Researcher: The target is an XRE family transcriptional regulator from Comamonas terrigena, possibly just one domain of it.

Its sequence is: MAAVPKVKPNPEVVLSKATLNAAMQLGLNNAELAKVLGISEPSISRIASGSRHIDPHSREGQTALILVRIFRALDLLVGGDSSARNAWMTSHNKVIASVPKAAIQTVPGLVHTIDYLDGMKGAA

The starting binder is this nanobody: QVKLQQSGGGLVQPGGSLRLSCAASESISSIDAMGWYRQAPGNQRELVATILSGGTISYADSVKGRFTISRDNAKNTVYLQMNNLEPGDTAVYYCNLRRVRGIGTAEDYWGQGTQVTVSS

The two are predicted to dock like this:
């Protein structure tokens, strides 16, 4: 045998899978995910196929980590309910002053969204 | 600890209405998510309606247009108005308040449950 399959996880593969799952659960299509990460739609397709991975130390890797955190924080809020998660993403949010799905497609909006979700324990 | 006292259930004919109430022992103005769940015999507990921080309201598809969740912060009470009830709505209904406590943790407070039975 010329090669042995890779069986241990590596950070790029782990982040790539987590990012794709978060995008799917948040209702982002490839064009929207591309805007979140600041990369092209063909790059999203290559990540989805496994022919490219997201480097956690890159700019797109840092935004991907934030997107995964947004999904995890939101999923905690909604107790795992997909309908409530999707409603939150697509409805105007009074605190964010925007629709979260649109807001996260810009860097300021992405950061504002995670800051809001991270600060919920102290929000009043 | 937030304590929840539910009321308003009972037996009703199909097409009828009920209003469920859930009174909290503390202010609900700082609660991150509040909602109603139901569990029919042999089924898993399912979310019926929720109000999320930021103002988002969500309903299960099976109750959209028939059920309305609301809250009265002055009375620390969450309501579920159930109209045009069907036999499939028969279940024990639980209110839930959720407070997010830092990253990765949430505190859930549950009411005692109230039976709703829709039968002719």
């Amino acid at each position: 045998m010329a090669a042995v399959p890779k069986v241990k996880p590596n950070p790029e593969v782990v982040l790539s899978k987590a990012t794709l799952n978060a995008a799917m659960q948040l209702g982002l299509n490839n064009a929207e995910l591309a805007k979140v990460l600041g990369i092209s739609e063909p790059s999203i397709s290559r990540i989805a196929s496994g022919s490219r991975h997201i480097d956690p130390h890159s700019r797109e890797g840092q935004t991907a980590l934030i997107l995964v955190r947004i999904f995890r924080a939101l999923d905690l809020l909604v107790g795992g309910d997909s309908s409530a998660r999707n409603a939150w993403m697509t409805s105007h949010n009074k605190v964010i002053a925007s629709v979260p799905k649109a807001a996260i497609q810009t860097v300021p909006g992405l950061v504002h969204t995670i800051d809001y979700l991270d600060g919920m324990k102290g929000a009043a | 600890q937030v304590k929840l006292q539910q009321s308003g259930g009972g037996l009703v004919q199909p097409g009828g209405s009920l209003r469920l109430s859930c009174a909290a022992s503390e202010s609900i103005s700082s609660i991150d998510a509040m909602g109603w769940y139901r569990q029919a015999p042999g089924n898993q507990r399912e979310l019926v309606a929720t109000i999320l921080s930021g103002g988002t309201i969500s309903y299960a598809d099976s109750v959209k247009g028939r059920f309305t969740i609301s809250r009265d912060n002055a009375k620390n009470t969450v309501y579920l108005q159930m109209n045009n009830l069907e036999p499939g709505d028969t279940a024990v209904y639980y209110c839930n308040l959720r407070r997010v406590r830092g990253i990765g943790t949430a505190e859930d407070y549950w009411g005692q449950g109230t039976q709703v039975t829709v039968s002719s």

Where is the site?

Modeller: It spans helical target residues, including L76, L77, V78, A84, A87, W88, Y116 and L117, and loop residues such as D81, S91 and K94. Numbering runs sequentially along each chain, with no antibody scheme. No binder here has been made or tested; structures and binding effects alike are predictions.

Researcher: Take G54R, G102P and G104L together. In the binder's CDR2, G54 makes backbone hydrogen bonds to target K94 and Y116. In CDR3, G102 brushes target L76 and K121, and G104 brushes L76. What is your verdict?

Modeller: Unfavourable; predicted binding drops sharply, and the variant finds no reliable pose. Glycines allow backbone shapes that other residues resist, so the loops may be strained, but no single substitution can be blamed.

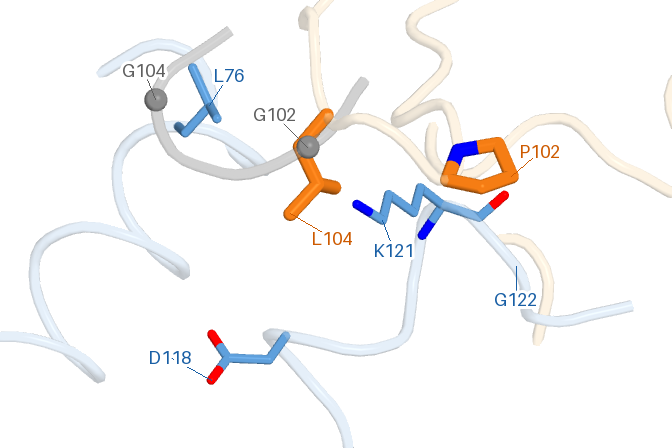
G104L and G102P overlaid on the parent pose near target L76, D118 and K121, with old side chains gray, new ones orange and target residues blue. These views use one predicted model apiece and draw its polar contacts as dashes; the text goes by what most predictions agree on, which may be fewer bonds.

Researcher: Binder T56, in CDR2, rests on target A87 and W88, and nearby S58 on A84. In CDR3, R98 hydrogen-bonds to the target's L77 backbone. Are T56F, S58Y and R98Y together expected to increase affinity?

Modeller: No; a large decrease is expected, with no dependable placement of the binder. The added rings might crowd the interface, though that is only an inference.

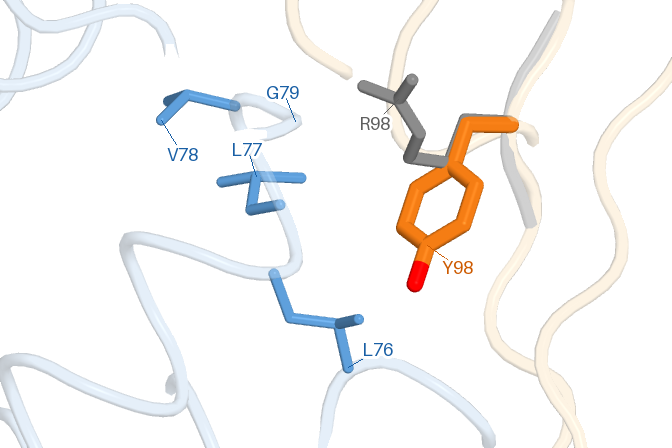
R98Y overlaid on the parent pose beside target L76, L77, V78 and G79.

Researcher: V100, in the binder's CDR3, lies against target L77. Is V100L harmful or helpful?

Modeller: Helpful, by prediction, so this becomes the parent sequence. L100 reaches target L76 and M120 as well as L77, and binder A33 and L52 now also meet L77. The longer nonpolar side chain probably fills out this hydrophobic patch.

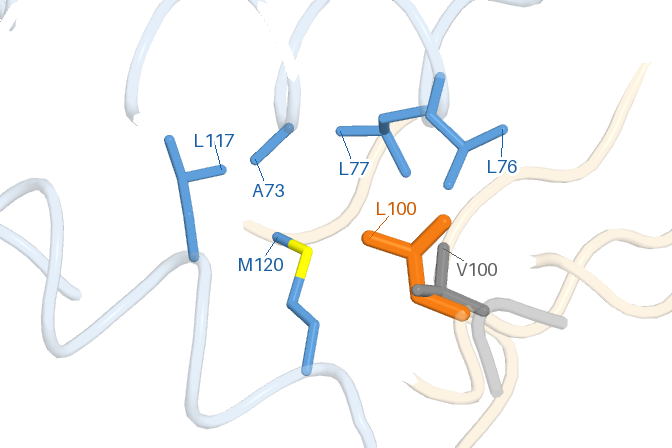
V100L among target L76, L77, L117 and M120.

Researcher: Binder S58 sits against target A84. Does S58F make the nanobody stickier?

Modeller: Yes, it is modelled as stickier, and the substitution joins the parent sequence. F58 covers target S83 and A84, while binder S53 gains a backbone hydrogen bond to target W88. Those small helix residues likely leave room for a ring to lie against them.

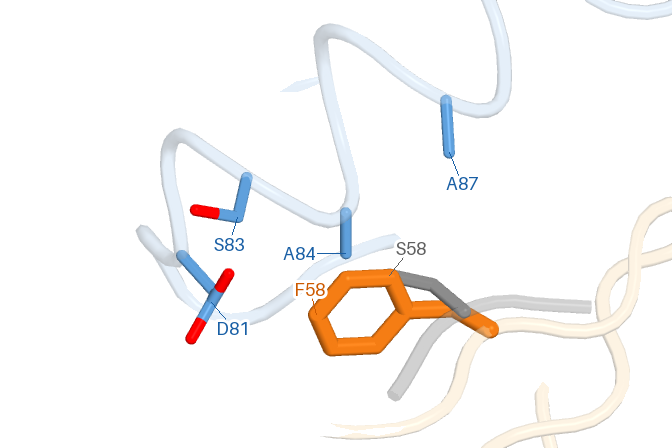
S58F beside target D81, S83, A84 and A87.

Researcher: Now combine F58V, L100V and T105S. Binder F58 covers target S83 and A84, L100 contacts L76, L77 and M120, and T105, in CDR3, grazes L76. Does this variant retain, exceed or fall short of the parent's binding?

Modeller: It is predicted to fall far short. V58 touches target A84 and A87, V100 keeps only L77, and S105 still grazes L76. Binder A33 also loses L77. Shrinking the hydrophobic side chains plausibly loosens the fit.

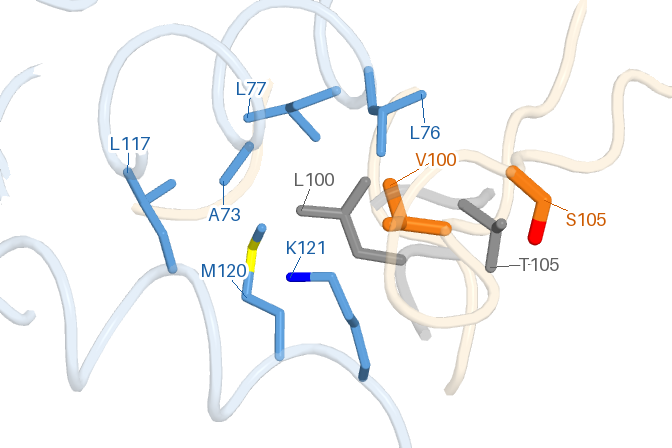
L100V and T105S near target L76, L77 and M120.

Researcher: Should I expect T105S alone, at that glancing contact with target L76, to leave binding intact or change it?

Modeller: Expect it to stay intact; the parent sequence stands. Serine grazes L76 just as threonine does, which suggests that the previous loss comes from the valines.

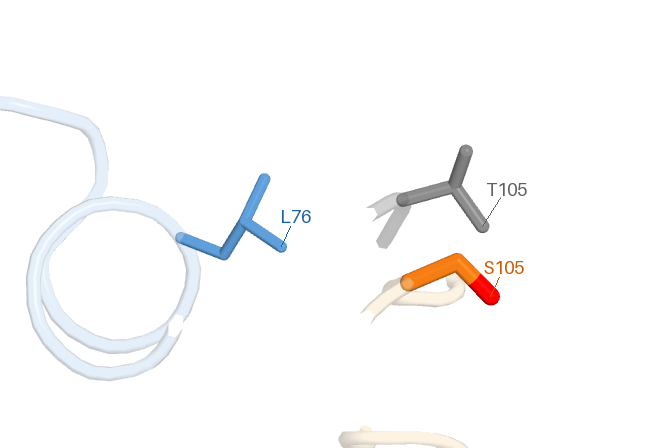
T105S next to target L76.

Researcher: In the parent, binder A106 of CDR3 only skims target L76. How would you judge A106W?

Modeller: Strongly unfavourable; computed binding goes down. W106 does press against L76, but binder L100 loses that residue, and R98 loses both its packing and its hydrogen bond with target L77. The bulky ring appears to gain its contact at the expense of more valuable ones.

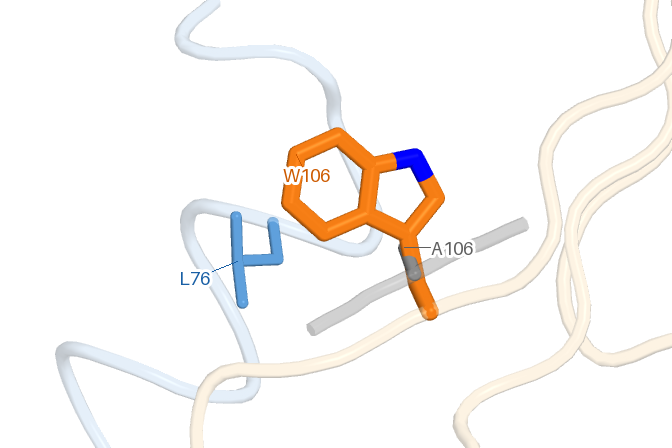
A106W next to target L76.

Researcher: Binder D32, in CDR1, contacts target M120. G54 bonds to K94 and Y116, and F58 covers S83 and A84. Should D32I, G54Y and F58W together raise affinity?

Modeller: No; a steep decrease is expected, and no convincing pose emerges. Tyrosine may not fit where glycine brings the backbones together, but the other substitutions could also be responsible.

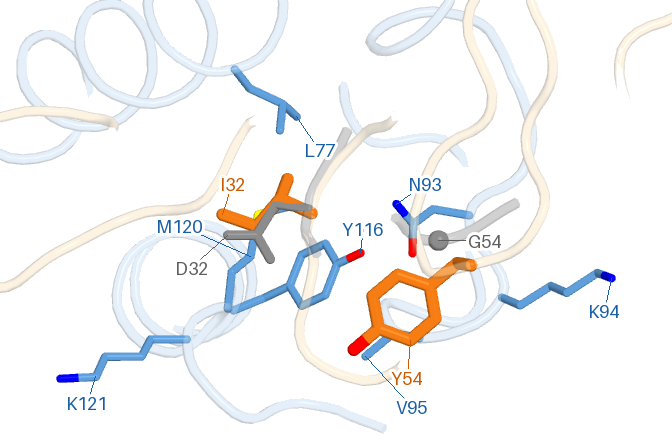
G54Y and D32I overlaid on the parent pose near target K94, Y116 and M120.

Researcher: Consider G54N, T56Q and F58K, all in CDR2. Binder G54 and F58 have those same contacts, and T56 rests on target A87, W88 and S91. Does the combination help or harm the complex?

Modeller: It is predicted to be very harmful. The pose shifts. K58 forms a salt bridge with target D81, while Q56 hydrogen-bonds to the backbones of A84 and W88, and R98 to that of L76. However, N54 lacks glycine's backbone bonds, and binder A33, L47 and L52 lose target L77, D81 and V78 respectively. The new polar contacts apparently cannot repay those losses.

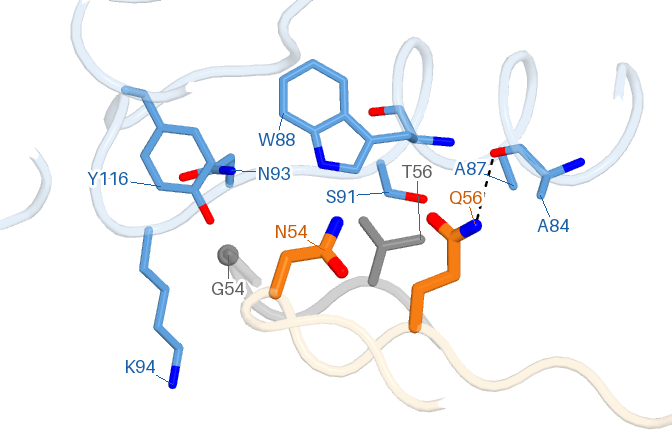
T56Q and G54N among target A84, W88, K94 and Y116.

Researcher: Binder A33, in CDR1, touches target L77, R98 both packs against L77 and bonds to its backbone, and F58 covers S83 and A84. Do A33L, F58Y and R98Y make it stickier?

Modeller: No, far less sticky in the prediction. The nanobody lands elsewhere, with L33 on target P11 and P56, Y58 on V13 and V14, and Y98 on P56, H57 and L65. Altering the residues around L77 may undo the original fit.

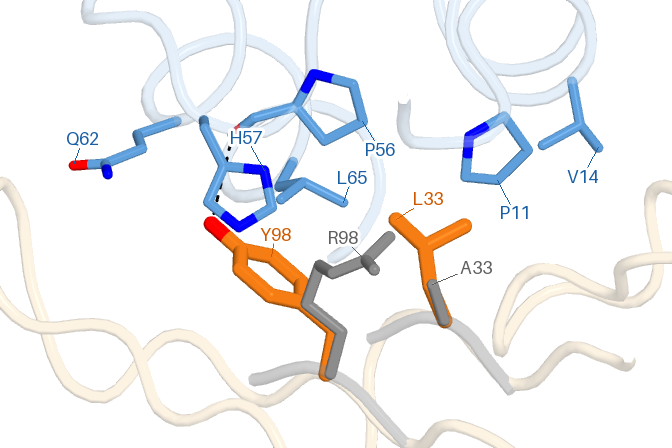
R98Y and A33L near target P11, P56, H57 and L65, with the old binder overlaid.

Researcher: Take R98V alone, replacing the arginine that lies on target L77 and bonds to its backbone. Does it match, exceed or fall short of the parent?

Modeller: Its predicted binding falls far short, without a trustworthy pose. Valine is short and has no side-chain hydrogen-bond donor, so it presumably cannot do arginine's job.

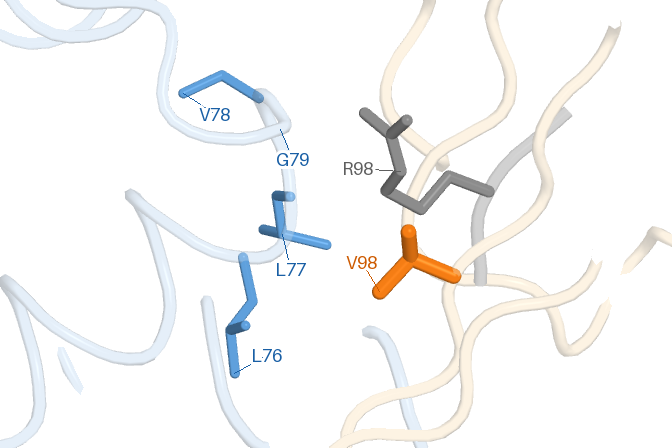
R98V beside target L76, L77, V78 and G79.

Researcher: Would R98F, at the same contact with target L77, leave binding intact or change it?

Modeller: Change it, much for the worse, according to the prediction. Again the binder has no settled position. Nonpolar bulk seems insufficient, which points to arginine's hydrogen bonding or flexible reach.

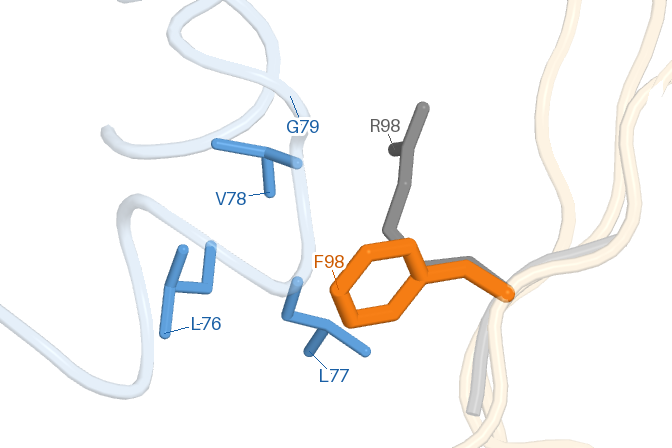
R98F overlaid on the parent pose beside target L76, L77, V78 and G79.

Researcher: What is the verdict on G54P, T56F and L100V? Binder G54 bonds to target K94 and Y116, T56 rests on A87, W88 and S91, and L100 contacts L76, L77 and M120.

Modeller: Unfavourable; predicted binding goes down. P54 leans on target Y116 without the backbone bonds, F56 keeps A87 and W88, and V100 meets L76 and K121. Binder A33 loses L77, L52 loses its packing on W88, and S53 its bond there. Proline's rigid backbone, which lacks an amide hydrogen, may contribute, but the effects cannot be separated.

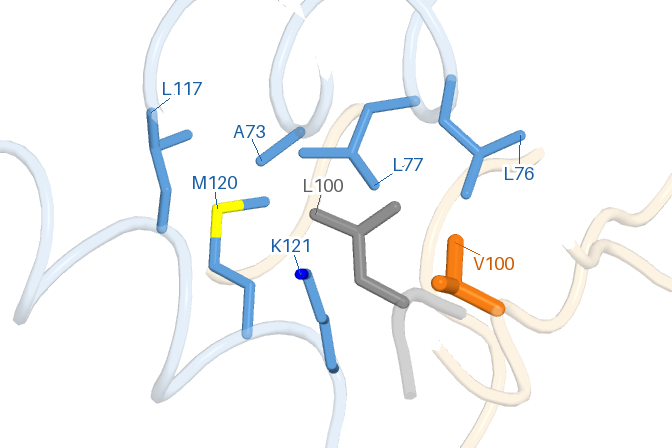
L100V near target L76, L77 and K121.

Researcher: Binder S53, in CDR2, hydrogen-bonds to target Y116 and, through backbone, to both Y116 and W88. F58 covers S83 and A84, and I103, in CDR3, has no consistent contact. Is an affinity increase expected from S53I, F58Y and I103A?

Modeller: Yes, an increase is expected, and all three enter the parent sequence. I53 keeps the backbone bond to W88 and trades hydrogen bonding with Y116 for packing. Y58 covers S83 and A84, and A103 brushes target D118. Isoleucine against an aromatic ring is a plausible gain, though it is not isolated here.

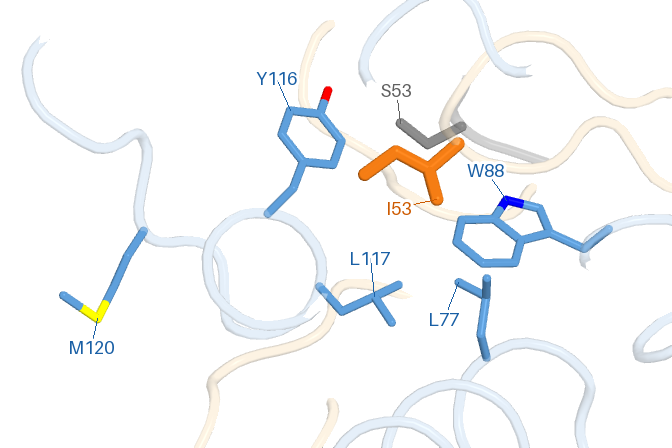
S53I among target L77, W88, Y116 and M120.

Researcher: Binder Y58 now lies on target S83 and A84. Is Y58F harmful or helpful?

Modeller: Neither; it is predicted to be roughly neutral, so tyrosine stays. F58 covers the same residues, suggesting that the hydroxyl adds little. The preceding gain therefore probably comes from S53I, I103A or both.

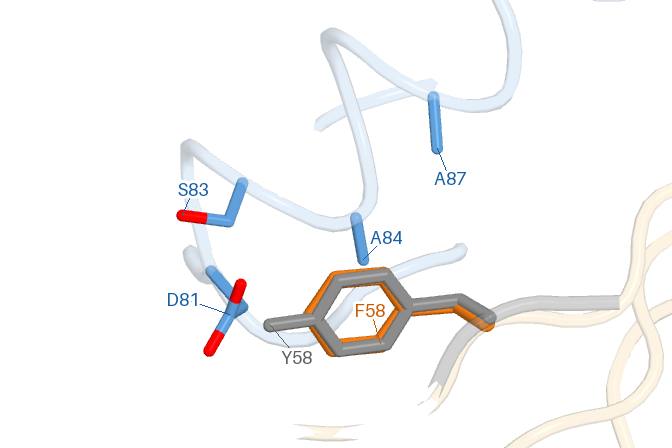
Y58F beside target D81, S83, A84 and A87.

Researcher: In this parent, binder R98 still packs against target L77 and bonds to its backbone. Does R98F make it stickier?

Modeller: No, it is modelled as much less sticky. The binder adopts another pose, with F98 on target P9 and V14. Even this parent seems to need arginine to hold the site.

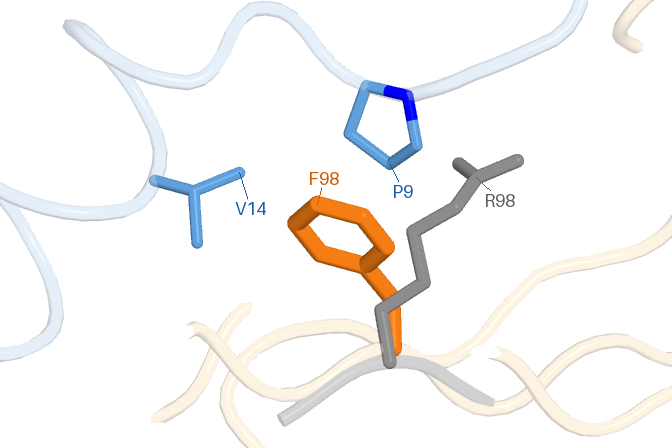
R98F near target P9 and V14, with the old binder overlaid.

Researcher: Binder T105 still grazes target L76. Does T105S retain, exceed or fall short of this parent's binding?

Modeller: It retains it, by prediction, and the parent sequence is unchanged. S105 makes the same faint contact, so threonine's extra methyl probably does little.

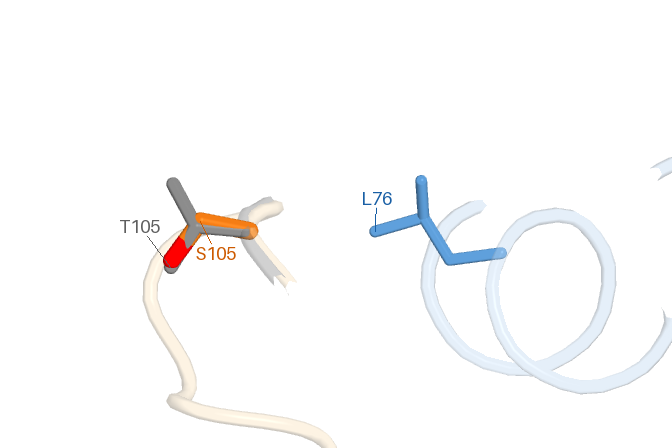
T105S next to target L76.

Researcher: Binder L100 now contacts target L77 and L117. Should I expect L100V to preserve binding or change it?

Modeller: Expect a large change for the worse, so leucine stays. V100 touches target L76, L77 and K121 but misses L117. Leucine's reach into the hydrophobic patch likely matters more than touching additional residues.

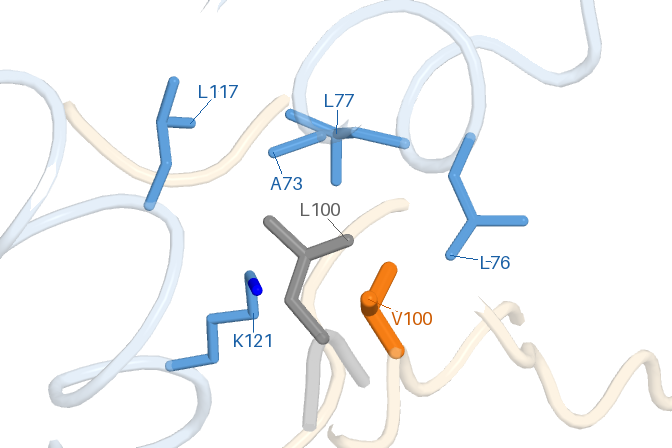
L100V among target L76, L77, L117 and K121.

Researcher: Which design is best overall?

Modeller: The current parent, carrying S53I, S58Y, V100L and I103A. It is predicted to bind far better than the start, with a confidently modelled interface.

Its sequence is: QVKLQQSGGGLVQPGGSLRLSCAASESISSIDAMGWYRQAPGNQRELVATILIGGTIYYADSVKGRFTISRDNAKNTVYLQMNNLEPGDTAVYYCNLRRLRGAGTAEDYWGQGTQVTVSS

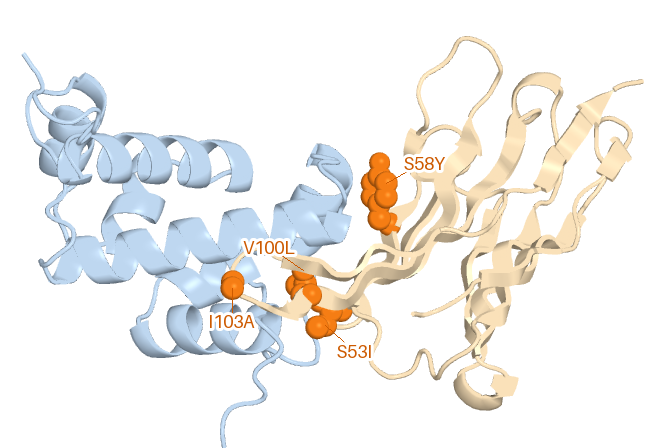
The whole final complex, with the target pale blue, the binder pale orange and side chains that differ from the start as orange spheres.

Researcher: What does this target want from a binder?

Modeller: The predictions favor nonpolar packing around target L77, supplied by binder A33, L52 and L100, with leucine preferred to valine at 100. They favor arginine at binder 98, bonded to the L77 backbone, and phenylalanine or tyrosine at 58, over target S83 and A84.

In CDR2, the favored design places I53 against target Y116, G54 backbone to backbone with K94, and T56 on A87, W88 and S91. That evidence is less direct, because none of these positions is changed alone. Binder 105 accepts serine or threonine.

The predictions argue against valine or an aromatic ring at binder 98, tryptophan at 106, and combinations that replace G54 or give up hydrophobic packing for new polar contacts.